The target was a gamma-glutamylcyclotransferase family protein from commelinids.

Target sequence: MDRALVFVYGTLKRDFPNYGLIEDLIRSGDASFVAAARTAARLPLVVGPWGVPFLLPIPGSGQRVSGEIFAVSARGLTRIDDLEGTRRGHYERLPVAVIPSSGGGDEDDVAEAVEAEAYYAHRSYAAELWRRIGERGFEAYSEKEARGYVKRKDRPQDTTFLDHIRIFVSFPPQN

Starting minibinder sequence: SERLLTKDEIFAKLRELAEEIYGKPLAEKERIAEERAEELRKVANVDMVNYIMHLFMIFLRAQ

Here is the predicted structure of the unmutated complex.
């Protein structure tokens, strides 16, 4: 069939800043909510420039990450790929093993893992981002972190996402 | 023939700049950054330096 499982961990989650895209897909029959879930393995989840969340393709580091699984049509994937800038090297859609939650209980250790896809920070900058963050990851991109999220329209419009990352990793942490 | 700095080399200089100005008052950070931008314009493509320094100043002021 043409439905893929997508694990969202950041701004595409229900009640998060970019969920409107997922809502549009649900209305058009291109997506449906499956379950809350956590990654089977530890993965780094960090917050970068503009409050943007990044899942890093560095298995075994960080923590098990909480998120949500959606079933998405091929058309839906094209829409999400466009938002995530996969053709421009912003993120990569790659496999992730996730353990669905069965209605809010803490039983994910007994549930069987399923294969989904997630949008990871592109390999070209992920390692440097991890090092500059201090190699400390979040368990979840919570509402607290989302309050710091700056929408794309409110960012500098005459510059590129990748140059934002390069500048961001140049500055030491401010205290 | 002199070789101009590449974009990658300009970013390496900006990492050095970010460390140099760490902990200073904003006005002093801006003064030093402008001084270093002038130095970079002597050894790199001017339009590229202006673009990168414009972005650097935005992030600096947002700190």
């Amino acid at each position: 069939m043409d439905r893929a499982l997508v694990f969202v961990y950041g701004t595409l989650k229900r009640d998060f800043p970019n969920y409107g895209l997922i809502e549009d897909l649900i209305r058009s029959g291109d997506a449906s909510f499956v379950a809350a879930a956590r990654t089977a393995a530890r993965l780094p989840l960090v917050v970068g420039p503009w409050g943007v969340p990044f899942l890093l393709p560095i298995p075994g580091s960080g923590q098990r990450v909480s998120g949500e699984i959606f079933a998405v049509s091929a058309r839906g994937l094209t829409r999400i790929d466009d938002l995530e800038g996969t053709r421009r090297g912003h993120y990569e859609r790659l496999p992730v093993a996730v353990i669905p939650s069965s209605g809010g209980g803490d039983e994910d250790d007994v549930a069987e893992a399923v294969e989904a896809e997630a949008y990871y920070a592109h390999r070209s900058y992920a390692a440097e981002l991890w090092r500059r963050i201090g190699e400390r990851g979040f368990e979840a991109y919570s509402e607290k972190e989302a309050r710091g999220y700056v929408k794309r329209k409110d960012r500098p419009q005459d510059t590129t996402f990748l140059d934002h990352i390069r500048i961001f990793v140049s500055f030491p942490p401010q205290n | 023939s002199e070789r101009l700095l590449t974009k990658d080399e300009i970013f390496a200089k900006l990492r050095e700049l970010a460390e140099e100005i760490y902990g200073k008052p904003l006005a002093e950070k801006e003064r030093i950054a402008e001084e270093r931008a002038e130095e970079l314009r002597k050894v790199a493509n001017v339009d590229m330096v202006n673009y990168i320094m414009h972005l650097f100043m935005i992030f600096l002021r947002a700190q």

All structures and outcomes here were computed from predicted interfaces, and none was checked by experiment.

## Step 1: F11Q

The swap F11Q, in the binder's first helix, was expected to hurt badly. F11 had rested against target R166 and I167, and with glutamine the binder could not be placed reliably. A polar amide probably made a poor substitute for a ring covering nonpolar atoms. The starting design remained the reference, the best design so far.

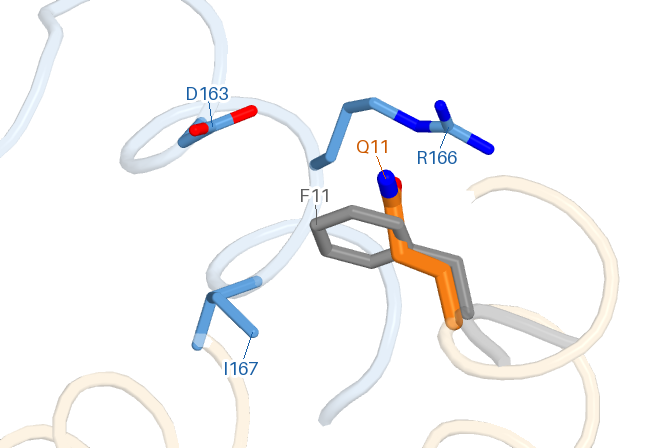
F11Q laid onto the earlier pose, with the old side chain gray, the new one orange, and target D163, R166 and I167 blue. The close-ups each come from a single predicted structure, whose polar contacts are dashed; some don't hold up in repeat predictions, and the text doesn't count them.

## Step 2: L14G

L14G, also in the first helix, was expected to make little difference. Leucine had only grazed target I167, and glycine made no lasting contact. Elsewhere, binder R15 reached target S170 and binder Y51 hydrogen-bonded to the backbone of target T160, while binder F56 left I167. The reference kept its leucine.

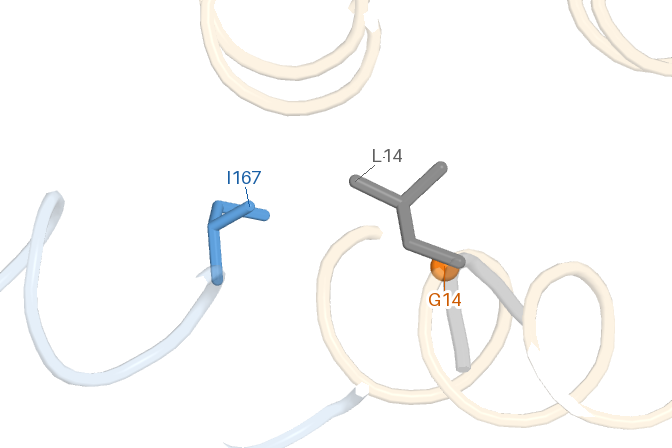
L14G beside target I167.

## Step 3: L14F

At the same position, L14F was expected to hurt severely. The light touch on target I167 gave way to a complex with no dependable arrangement. Since removing the side chain had been tolerated, the likely problem was too little room for a rigid ring. The swap was dropped.

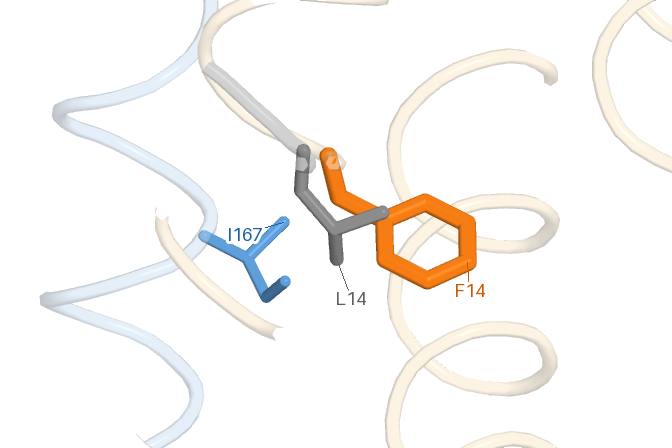
L14F laid onto the earlier pose, near target I167.

## Step 4: L60S

In the binder's third helix, L60S was expected to help, and it entered the reference. Serine lay against target F171, as leucine had. New packing appeared elsewhere, with binder K7, Y51 and I52 meeting target D163, D158 and I167, respectively. The smaller side chain may have let the helices settle more snugly.

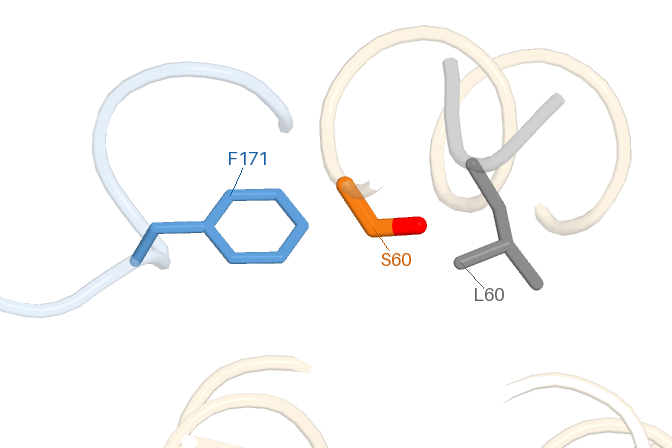
L60S beside target F171.

## Step 5: F56W

The third-helix swap F56W was expected to hurt greatly and was set aside. F56 had packed against target I167 and F171, a hydrophobic surface well suited to a phenyl ring. With tryptophan, no convincing binding mode emerged, suggesting that the larger indole did not fit.

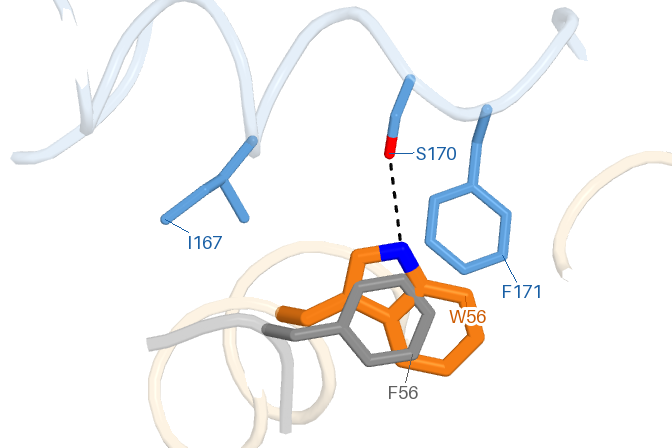
F56W with target I167, S170 and F171.

## Step 6: F56Y

F56Y was also expected to do serious harm. Adding only a hydroxyl to the ring that had met target I167 and F171 left the binder's placement uncertain. Both replacements added bulk and a polar group, so the site appeared to be tight and nonpolar. F56 stayed.

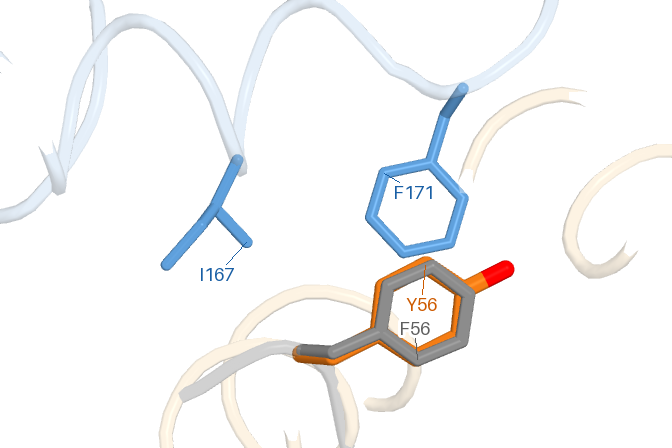
F56Y with target I167 and F171.

## Step 7: Y51R and H54K

Together, Y51R and H54K in the third helix were expected to help, and both were carried forward. Y51 had leaned on target D158; arginine kept that contact and added a hydrogen bond to its backbone. H54 had lacked a steady partner, whereas lysine brushed D158. Binder L55 meanwhile lost touch with target P156 and T159. Positive charge plausibly suited this acidic spot on a target loop, though neither swap could be credited alone.

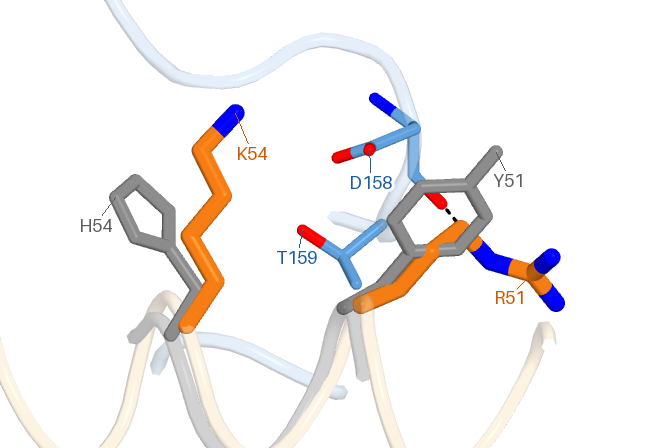
Y51R and H54K with target D158 and T159.

## Step 8: Y22F

Y22F, in the loop after the binder's first helix, was expected neither to help nor to hurt. Either ring lay against target P172, so the hydroxyl seemed dispensable. A hydrogen bond appeared between binder Q63 and target Q174 without evident benefit, and the reference stood.

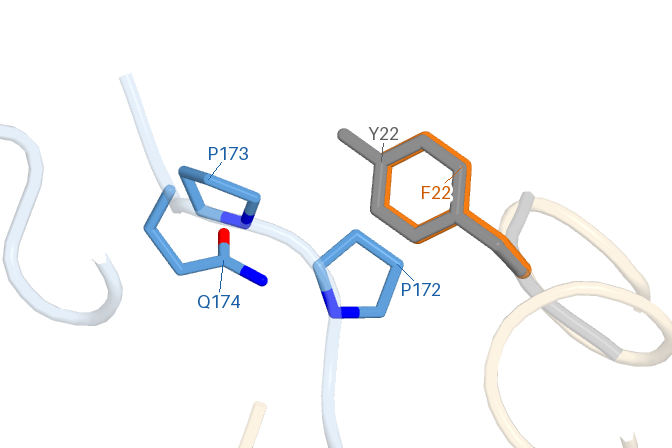
Y22F near target P172, P173 and Q174.

## Step 9: L55H

L55H, in the third helix, was expected to hurt considerably and was not kept. Leucine had nestled among target W50, H164 and I167. Histidine met target W50 and V150 instead, with the binder docked differently. Its flat, polar ring probably suited the original site less well than an aliphatic side chain.

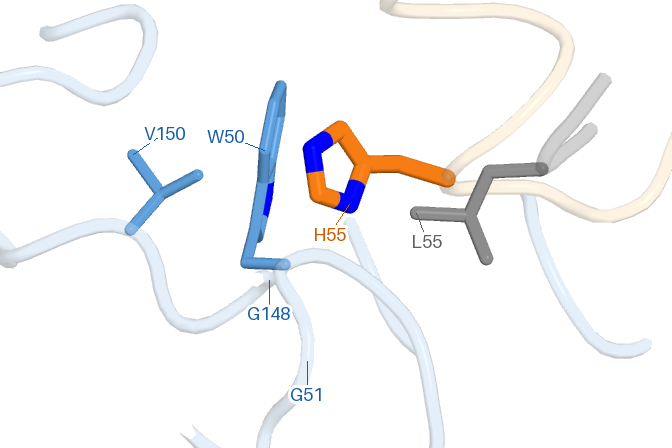
L55H with the old binder laid onto the new pose, near target W50, G51, G148 and V150.

## Step 10: Q63D

No appreciable effect was expected from Q63D at the binder's C-terminus. Glutamine had hydrogen-bonded to target R132 and touched target F171, while aspartate held on to neither. Binder L55 regained target P156. The terminal contacts apparently counted for little, and the reference was unchanged.

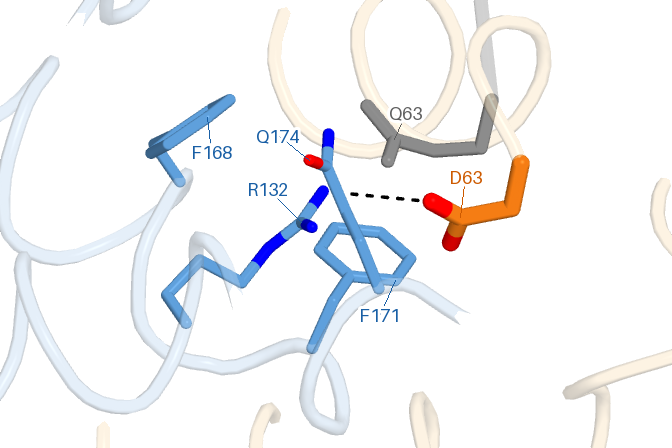
Q63D with target R132, F168, F171 and Q174.

## Step 11: L55V

L55V was expected to help, and the variant became the reference. Valine preserved leucine's contacts with target H164 and I167 but exchanged target W50 for P156. Read alongside the histidine result, this suggested that the site preferred a compact, nonpolar side chain, able to sit between the target's helix and the preceding loop.

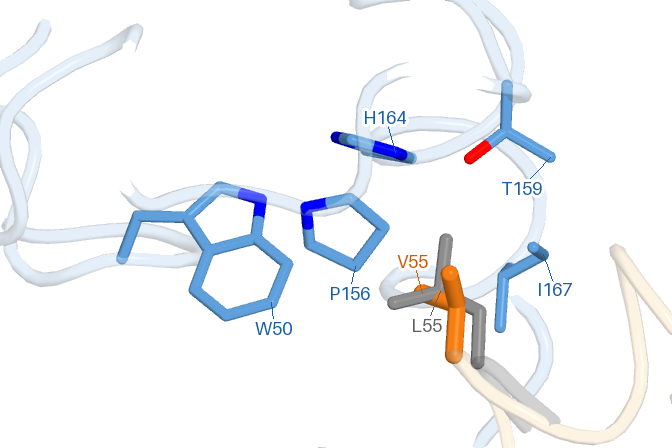
L55V among target W50, P156, T159, H164 and I167.

## Step 12: A33L and V55L

Combining A33L, in the second helix, with V55L was expected to hurt, so neither was retained. Binder position 33 had no stable target contact before or after. Leucine at 55 went back from target P156 to W50, while binder R15 lost target S170 and binder I58 lost W50. The previous step made the return to leucine the likelier cause, although A33L was never tried alone.

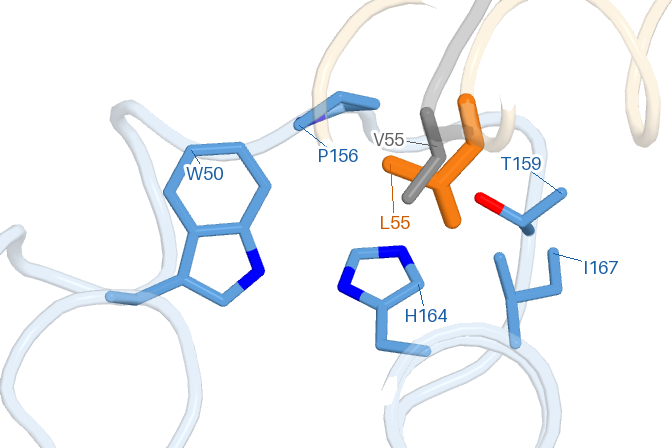
V55L among target W50, P156, T159, H164 and I167.

## Step 13: R15K and I52F

The pair R15K and I52F, in the first and third helices, was expected to be roughly neutral. Lysine only skimmed target S170, where arginine had packed. Phenylalanine kept isoleucine's contact with target I167 and extended to target T159 and D163. A loss and a gain may have cancelled, or neither may have mattered. The reference kept R15 and I52.

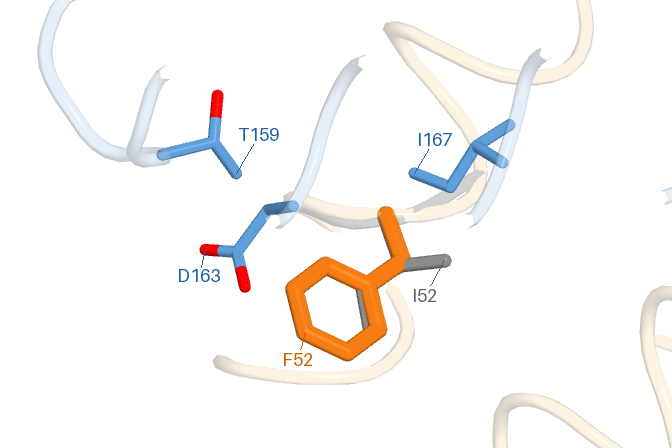
I52F with target T159, D163 and I167.

## Step 14: A18G

A18G, in the first helix, was expected to leave binding much as it was. Alanine's methyl group had rested on target F171, whereas glycine made only glancing contact with target S170, F171 and P172. Binder E19 came against P172, perhaps compensating. The swap was not adopted.

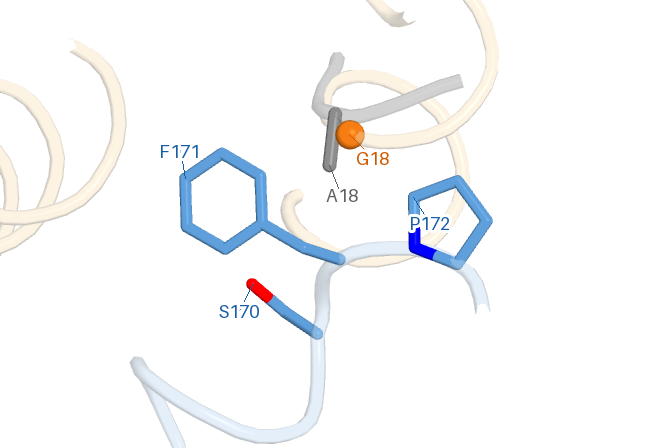
A18G near target S170, F171 and P172.

## Step 15: R51I and K54L

R51I with K54L was expected to hurt sharply. In the reference, R51 had hydrogen-bonded to the backbone of target D158, while K54 by then formed a salt bridge with D158 and lay along target P156. The variant found no reliable placement and was discarded. Hydrocarbon side chains could supply neither polar interaction, a plausible explanation, though the swaps were not separated.

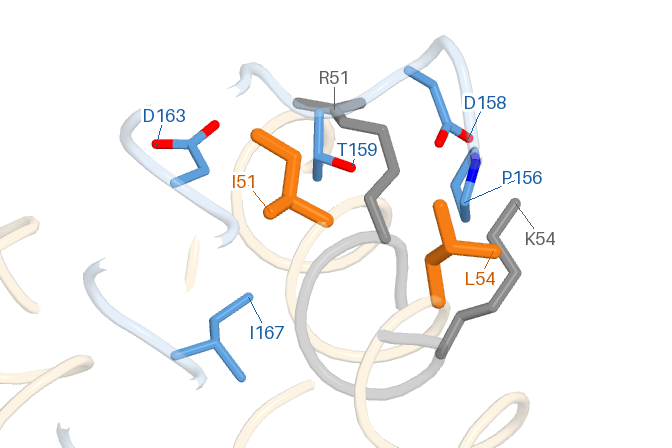
R51I and K54L laid onto the earlier pose, with target P156, D158, T159, D163 and I167.

## Step 16: Y22F

Repeated on the reference that now carried V55, Y22F was again expected to change little. Phenylalanine covered target P172 as tyrosine had, supporting the idea that this contact did not need the hydroxyl. Y22 remained.

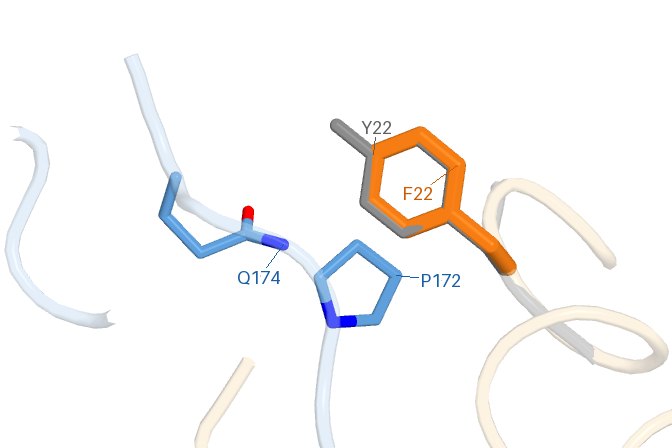
Y22F with target P172 and Q174.

## The design and its interface

The best design overall was the reference from step 11, which carried Y51R, H54K, L55V and L60S. Its interface was modelled with confidence, and it was predicted to be far better than the start.

Final sequence: SERLLTKDEIFAKLRELAEEIYGKPLAEKERIAEERAEELRKVANVDMVNRIMKVFMIFSRAQ

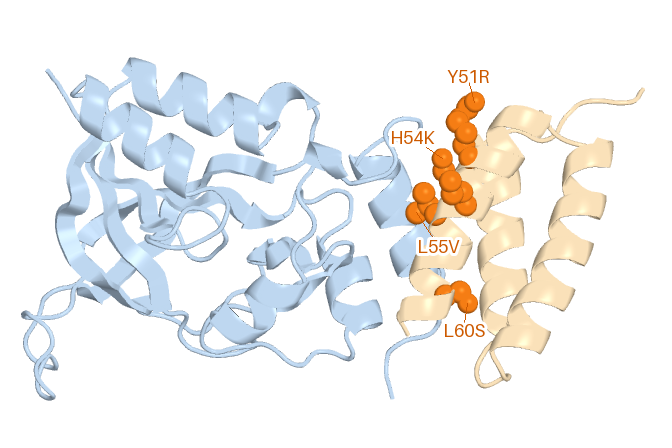
The whole final complex, with the target pale blue, the binder pale orange and the side chains that differ from the start as orange spheres.

The predictions favored a closely fitted nonpolar center around target I167 and F171, with phenylalanine at binder positions 11 and 56 and a compact valine at 55. Binder F59 lay among target P49, W50, H164, I167, F168 and F171, although it was never varied. Beside it, serine at 60 fared better than leucine.

Around that center, they favored arginine at binder position 51 together with lysine at 54, facing target D158. Binder K7 and D8, also never varied, formed salt bridges with target D163 and R166, respectively. Binder positions 15, 18, 22, 52 and 63 tolerated the swaps tried without gaining from them.

The choices to avoid in the binder, by these predictions, were polar replacements at 11 or 55, a bulky ring at 14, a ring larger or more polar than phenylalanine's at 56, and a hydrophobic pair in place of the positive charges at 51 and 54.